# A minibinder against KDO 8-phosphate phosphatase

The target was 3-deoxy-D-manno-octulosonate (KDO) 8-phosphate phosphatase from *Chlorobaculum thiosulfatiphilum*.

Target sequence: MSSFQFFGMQPYQADPSSQISAALDAVKALVISLDGVLTSGTITLDGEGREMPGVYARDLVGIREALRLGMKVAVIAGRQAGAYRQMLEAAGPVDLFLGGEERLEAYEAFKSRHGLQDDECACIADDIDDLELLKNAGLPVTPINGAEFLRNRVAYISVFEGGRGCVREIVEMILDHQNRWEHSEKQEQG

Starting minibinder, 83 residues: DEERRQNELMIEVAEEQLKFVREAAAKGLLPEYSPEEIEEIIEALEDFIEKLKRGGLTEEEMPAFKALLTLVNGNNFAIHRAQ

Modelled complex:
Amino acid sequence: MSSFQFFGMQPYQADPSSQISAALDAVKALVISLDGVLTSGTITLDGEGREMPGVYARDLVGIREALRLGMKVAVIAGRQAGAYRQMLEAAGPVDLFLGGEERLEAYEAFKSRHGLQDDECACIADDIDDLELLKNAGLPVTPINGAEFLRNRVAYISVFEGGRGCVREIVEMILDHQNRWEHSEKQEQG
Amino acid sequence: DEERRQNELMIEVAEEQLKFVREAAAKGLLPEYSPEEIEEIIEALEDFIEKLKRGGLTEEEMPAFKALLTLVNGNNFAIHRAQ
């Protein structure tokens, strides 16, 4: 069973955070693409044609915890997605780019607002529209079902699909590495 | 269902990583690893792929799989970024 650790596997391989440790240490902000990352990518309309927002509850808890602990969070839609504003604002002081702002411009505005550098940003994105964001971010991430070509263009591939826990996983990974995730065995020891 | 789909995606990613390791090793792009370490990585990927095909990983196995994917993907990303 422990074949991965059997026969002297090198120490930088048992904990996923060890391979990207410097990047995780530097993260102060999370930049989340809306569609296909915080959502499944499906856009649902009600009987009057209004978008019905839906966010996986565990991902929303992850965002709330990140914000509570002082991490800066941006959600960038790249389209009109105002239906998500109330739900996401309820999570805390999130920066929302839900009016069709150009993605790279939104990212630059977010960094400028908070005095952030690229290496302080983790970006989670799933497709070609976010490629320039991913190229700039210090910790680029894609969900397990993100576009195939992104897999060698990110530092970490989440084991969760977009809209089904990938945001929660990344928040936990960052905060746990920084000894700030309250449910961590590391936190209990420290 | 959702677990089966996740397993299928993890298999797809792991198989891509297996191909990368074999190709990168053949090209000498993994100088930090001995031939024995490279073989252990390959065998671990193959073992995880087999387990995923048989129905998935346990909660105890998932962290090791994530560590292995991160190690291999981290090397692939570093090589790509250096271009």
């Amino acid at each position: 069973m422990s074949s991965f650790q059997f026969f002297g596997m090198q120490p930088y391989q048992a904990d996923p955070s060890s391979q990207i440790s410097a990047a995780l240490d530097a993260v102060k902000a999370l930049v989340i693409s809306l569609d296909g990352v915080l959502t499944s990518g499906t856009i649902t309309l009600d009987g009057e044609g209004r978008e019905m927002p839906g966010v996986y509850a565990r991902d929303l808890v992850g965002i709330r915890e990140a914000l509570r602990l002082g991490m800066k969070v941006a959600v960038i839609a790249g389209r009109q997605a105002g239906a998500y504003r109330q739900m996401l604002e309820a999570a805390g002081p999130v920066d929302l780019f839900l009016g069709g702002e150009e993605r790279l411009e939104a990212y630059e505005a977010f960094k400028s607002r908070h005095g952030l550098q690229d290496d302080e940003c983790a970006c989670i994105a799933d497709d070609i529209d976010d490629l320039e964001l991913l190229k700039n971010a210090g910790l680029p991430v894609t969900p397990i079902n993100g576009a195939e070509f992104l897999r060698n263009r990110v530092a970490y591939i989440s084991v969760f699909e977009g809209g089904r826990g990938c945001v929660r996983e990344i928040v936990e990974m960052i905060l746990d590495h920084q000894n700030r995730w309250e449910h961590s065995e590391k936190q209990e020891q420290g | 269902d959702e677990e089966r789909r996740q397993n299928e995606l993890m298999i797809e990613v792991a198989e891509e990583q297996l191909k990368f390791v074999r190709e990168a090793a053949a090209k000498g792009l993994l100088p930090e690893y001995s031939p024995e370490e490279i073989e252990e990585i390959i065998e671990a990927l193959e073992d995880f792929i087999e387990k995923l095909k048989r129905g998935g990983l346990t909660e105890e196995e998932m962290p090791a799989f994530k560590a292995l994917l991160t190690l291999v993907n981290g090397n692939n990303f570093a090589i790509h970024r250096a271009q």

The site on the target combined nonpolar side chains (Pro140, Ile144, Ile157, Val159), charged ones (Glu148, Arg151, Arg153, Glu161, Arg164, Glu169) and accessible backbone, with a further patch around Pro16. The binder met it mainly through helices 1 and 3. All structures and outcomes here were computed, not measured. Each mutant was compared with the parent sequence, meaning the best design up to that point.

## 1. E12R/A67E/F77Y

E12R/A67E/F77Y left predicted affinity about level and was not kept. Binder Tyr77 lay against target Pro140 and Arg153 to Ala155 as phenylalanine had, suggesting room for either ring, and position 67 still touched target Pro16. Replacing binder Glu12 removed both a salt bridge to target Arg151 and a like-charge approach to Glu148, effects that may have cancelled.

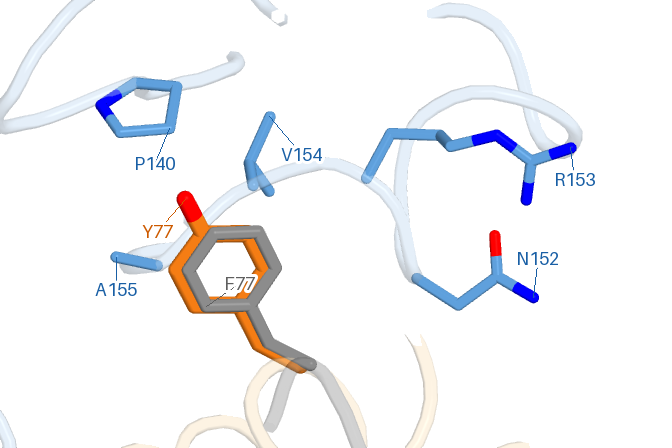
F77Y beside target Pro140 and Asn152 to Ala155, with the old side chain gray, the new one orange and target residues blue. The close-ups each come from a single predicted structure, whose polar contacts are dashed; only those that persist from model to model count as bonds in the text.

## 2. I41Y/K51Y/T70A

Predicted affinity fell sharply with I41Y/K51Y/T70A. Binder Thr70 had rested on target Gln19 and Tyr156, whereas Ala70 met Pro16; position 41 moved from target Met9 to Phe6. The binder shifted, losing its Lys66 salt bridge to target Glu169 and its Asn73 hydrogen bond to the target's Val154 backbone. Threonine may have helped seat helix 3, though it was not changed alone.

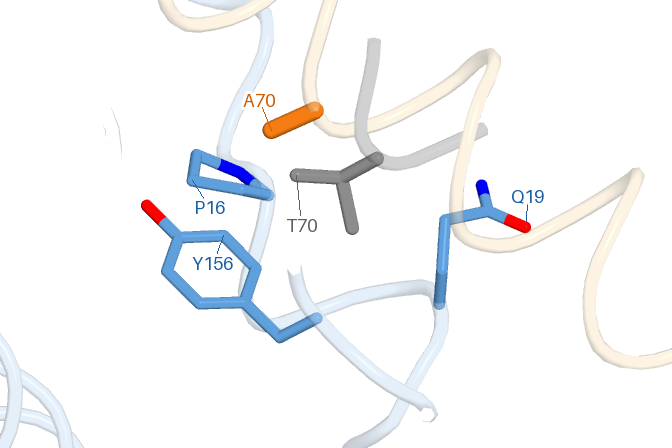
T70A with target Pro16, Gln19 and Tyr156.

## 3. M10R/G74A

With M10R/G74A, predicted affinity rose, and this mutant became the parent sequence. Binder Arg10 retained methionine's contact with target Ile144 and exchanged packing against Val159 for a hydrogen bond to its backbone. Arginine plausibly suited this spot by pairing a hydrocarbon stem with a hydrogen-donating tip. Binder Gln6 moved its own backbone bond from target Val159 to Glu161. Binder Ala74 only grazed target Gln19, but may have steadied its helix.

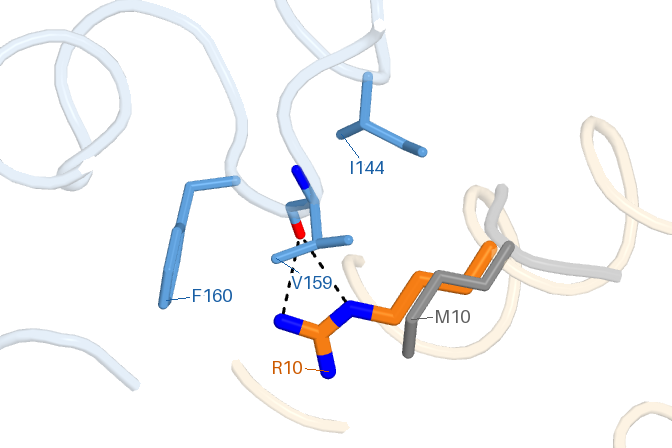
M10R with target Ile144, Val159 and Phe160.

## 4. M62F/A64R

M62F/A64R made little difference to predicted affinity and was set aside. Binder Phe62 leaned on target Val159 and Phe160, where methionine had only brushed Val159, while binder Arg64 found no lasting partner. The added packing brought no evident benefit.

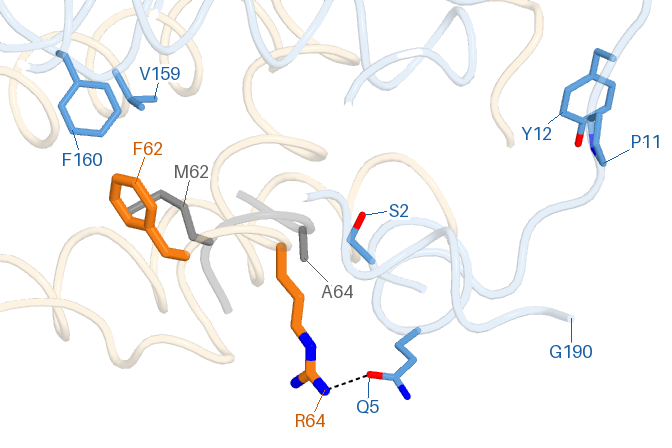
M62F and A64R with target residues including Tyr12, Val159 and Phe160.

## 5. E12D/E43Q/A67V

Predicted affinity held steady with E12D/E43Q/A67V, so the parent sequence stood. The shorter binder Asp12 preserved the salt bridge to target Arg151 but lay near the like charge of Glu148. Binder positions 43 and 67 had no steady contact before or after.

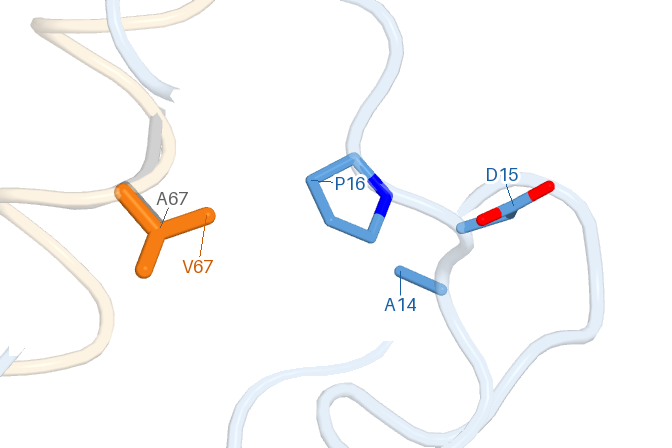
A67V with target Ala14, Asp15 and Pro16.

## 6. R10I/V13W

R10I/V13W brought a large fall in predicted affinity, and the binder could not be placed reliably. Isoleucine could not supply the hydrogen bond from binder Arg10 to target Val159, and tryptophan may have been too bulky where binder Val13 had fitted against target Ile144 and Arg151. Either change could have been responsible.

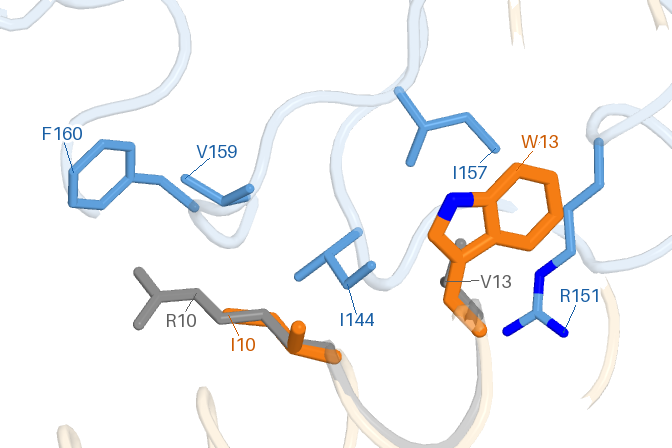
R10I and V13W with target Ile144, Arg151 and Val159.

## 7. E2A/E37D/L71K

Predicted affinity rose with E2A/E37D/L71K, and all three changes entered the parent sequence. Binder Leu71 had touched target Phe6 and Phe7; in a shifted pose, Lys71 lay against Ser17. Binder Ala74 and Asn75 settled on target Pro16, and binder Tyr33 hydrogen-bonded to target Asp15. Binder Asp37 made no lasting contact. The new seating may have outweighed the lost salt bridge between binder Glu2 and target Arg164.

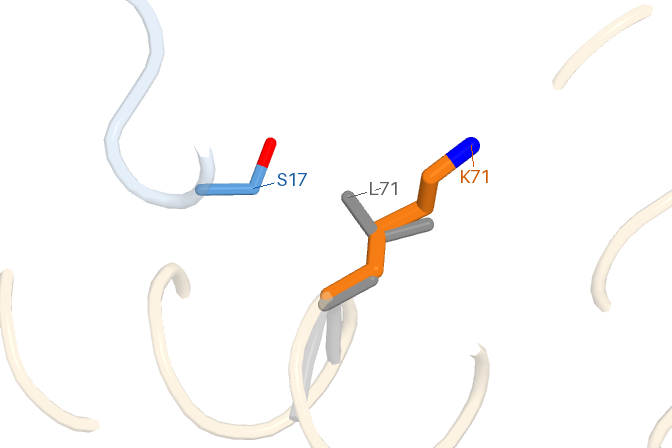
L71K beside target Ser17, with the old binder laid onto the new pose.

## 8. F65E/A78L

F65E/A78L lowered predicted affinity greatly. Binder Phe65 had covered target Val159, a nonpolar contact that glutamate did not maintain, and position 78 moved from target Pro16 to Gln19. The pose shifted, breaking polar links to target Asp15, Val154 and Glu169. Lost packing, added bulk or both may have unseated helix 3.

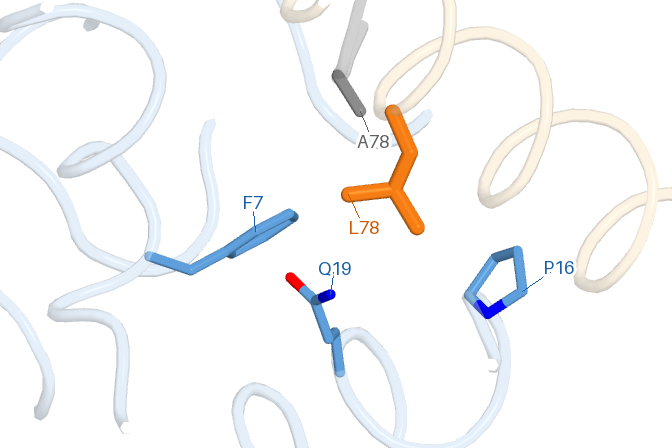
A78L with target Phe7, Pro16 and Gln19.

## 9. E46Q/M62F/H80Y

For E46Q/M62F/H80Y, predicted affinity fell. Binder Tyr80 stayed against target Asn152 and Arg153 but lacked histidine's hydrogen bond to Arg153. Binder Phe62 touched target Val159, as methionine had, while binder Phe65 lost that contact and Tyr33 its bond to target Asp15. These losses may have added up; binder position 46 had no steady partner in either form.

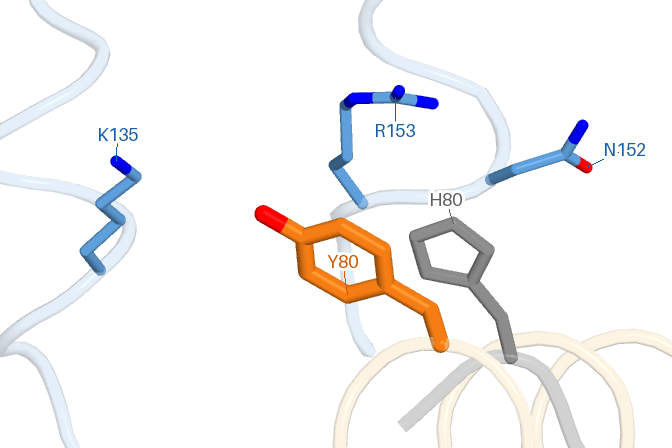
H80Y with target Lys135, Asn152 and Arg153.

## 10. L29A/F65Q

A steep fall in predicted affinity followed L29A/F65Q. Binder Gln65 lost the contact with target Val159, and the pose shifted, dropping contacts with target Asp15, Pro16 and Asn152. Both polar replacements of Phe65 had thus accompanied large losses, suggesting that its packing mattered, although L29A might have acted indirectly through the binder's loop.

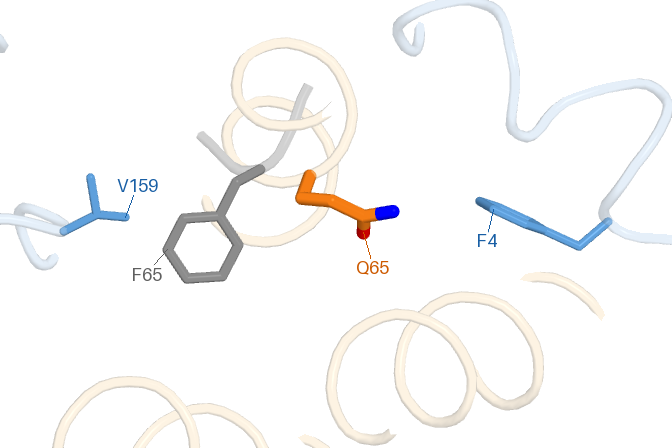
F65Q with target Phe4 and Val159.

## 11. R10D/G28Q

With R10D/G28Q, predicted affinity fell heavily, and no dependable pose emerged. Aspartate had neither the long stem that binder Arg10 laid on target Ile144 nor a side-chain donor for the Val159 backbone. This agreed with mutant 6, though replacing binder Gly28 could also have strained its loop.

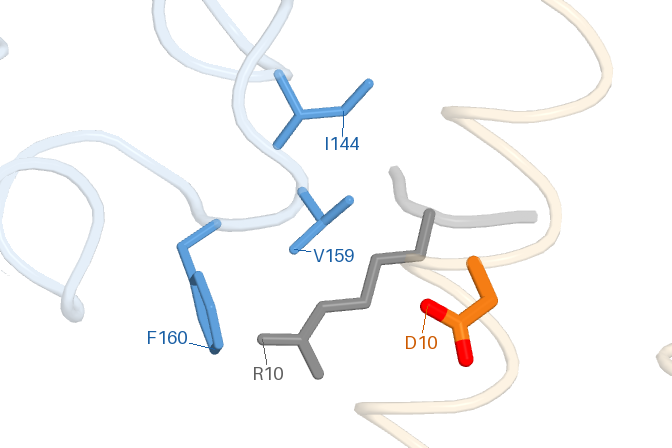
R10D with target Ile144, Val159 and Phe160.

## 12. R5Q/P31N

R5Q/P31N lowered predicted affinity. Binder Gln5 still reached target Glu161, but a neutral hydrogen bond replaced the salt bridge, probably weakening the attraction. The pose shifted, and binder Ala78 left target Pro16. Binder position 31 had no steady contact, so any effect there was presumably indirect.

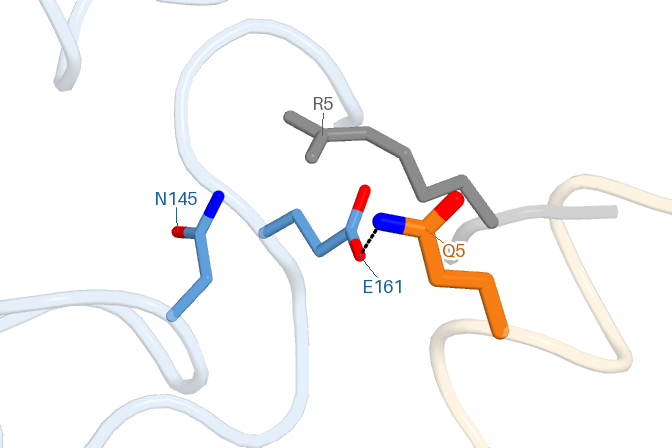
R5Q with target Asn145 and Glu161.

## 13. Q6R/N76Q

Predicted affinity fell with Q6R/N76Q. Binder Arg6 stayed on target Phe160 but lost glutamine's hydrogen bond to the Glu161 backbone, and binder Gln76 scarcely reached target Asn152, where asparagine had packed. New contacts with target Ala14 and Gln19 apparently did not compensate.

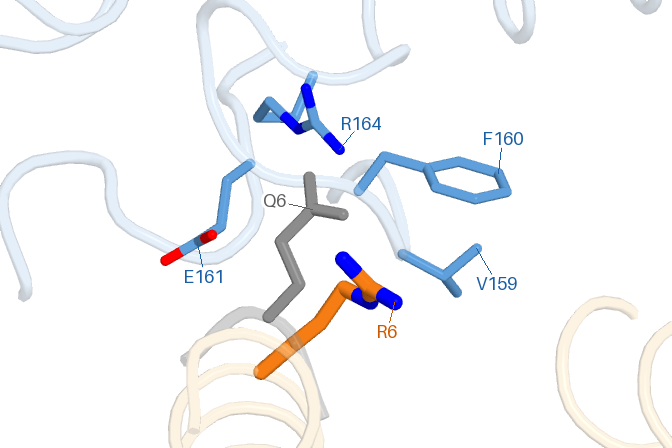
Q6R with target Val159, Phe160, Glu161 and Arg164.

## 14. P31K/A74V

P31K/A74V produced a fall in predicted affinity. Binder Ala74 had fitted against target Pro16 and Ser17; valine met Pro16 and Ile20. Binder Ala78 lost target Pro16, and binder His80 its hydrogen bond to target Arg153, as though the branched side chain had nudged the helix end. Binder Lys31 found no steady partner.

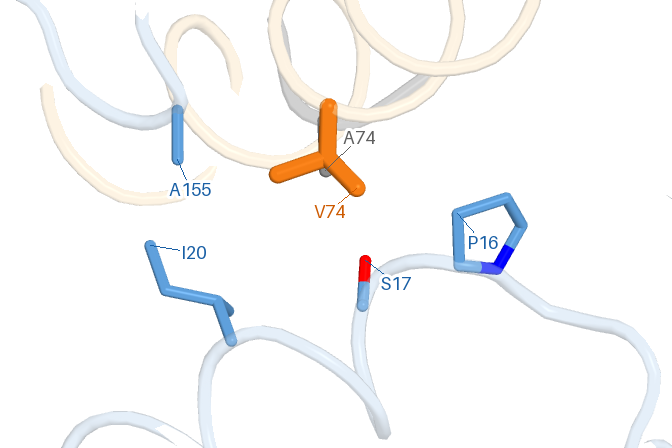
A74V with target Pro16, Ser17, Ile20 and Ala155.

## 15. A2D/H80Y

A2D/H80Y left predicted affinity essentially unchanged and was not adopted. Binder Asp2 restored a salt bridge to target Arg164, while binder Tyr80 again lacked the hydrogen bond to target Arg153. The effects may have offset each other, or both may have been small.

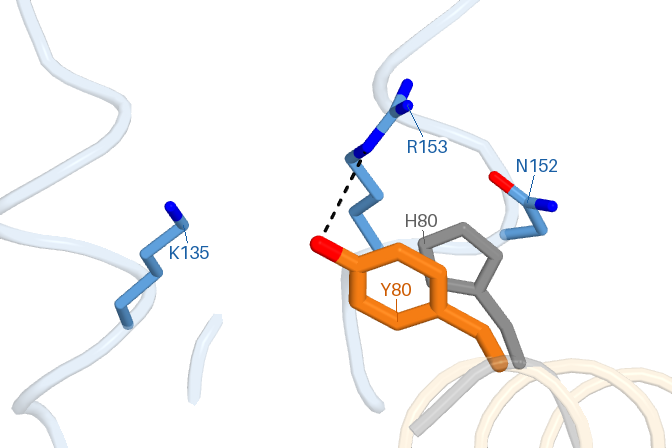
H80Y beside target Lys135, Asn152 and Arg153.

## 16. Q6L/N73Q

Predicted affinity stayed about the same with Q6L/N73Q, and the parent sequence was retained. Binder Leu6 gave up the backbone bond to target Glu161, whereas binder Gln73 bonded to the backbone of target Arg151 as well as Val154. That gain may have balanced the loss, along with reduced packing on target Asn152 and Arg153.

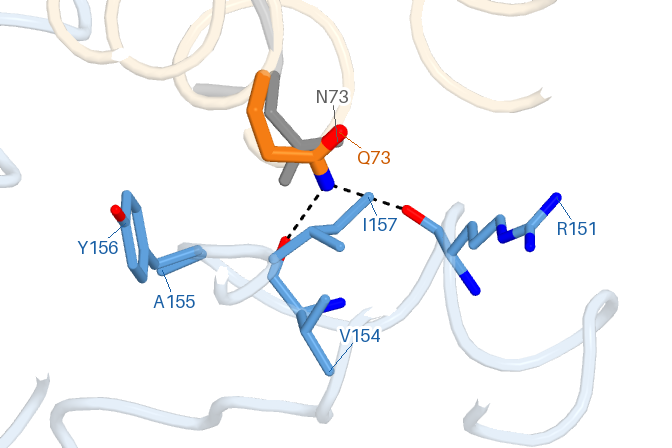
N73Q with target Arg151 and Val154 to Ile157.

## What the predictions favored

The best design was mutant 7, which carried E2A/M10R/E37D/L71K/G74A and had higher predicted affinity than the start, with a confidently modelled interface.

Final sequence: DAERRQNELRIEVAEEQLKFVREAAAKGLLPEYSPEDIEEIIEALEDFIEKLKRGGLTEEEMPAFKALLTKVNANNFAIHRAQ

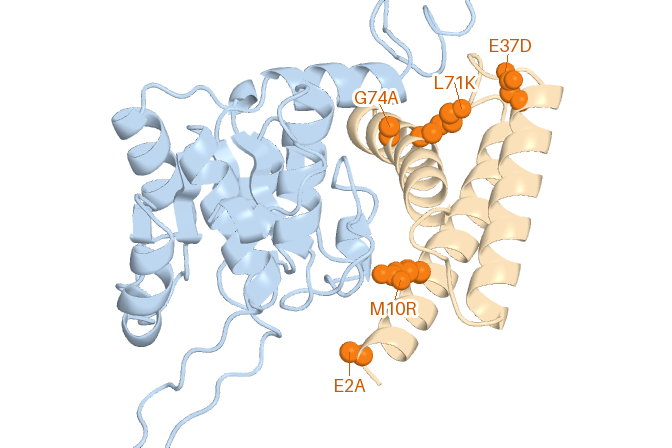
The final complex, with the target pale blue, the binder pale orange and side chains that differ from the start as orange spheres.

Because changes always came together, individual preferences remained inferences. On binder helix 1, the predictions favored Arg10 spanning target Ile144 and the Val159 backbone, Arg5 pairing with target Glu161, and compact nonpolar residues at 9 and 13 against target Ile144.

On helix 3, they favored Phe65 over target Val159, Lys66 opposite target Glu169, Thr70 against target Tyr156, and small residues at 74 and 78 beside target Pro16. Lys71 accompanied the improved seating. An amide at 73 suited the target's exposed backbone, as did one at 6, and either aromatic ring tried at 77 fitted by target Pro140.

The predictions disfavored mutants that removed the binder's arginine at 5 or 10, placed one at 6, made 65 polar, trimmed 70, or enlarged 13, 74 or 78.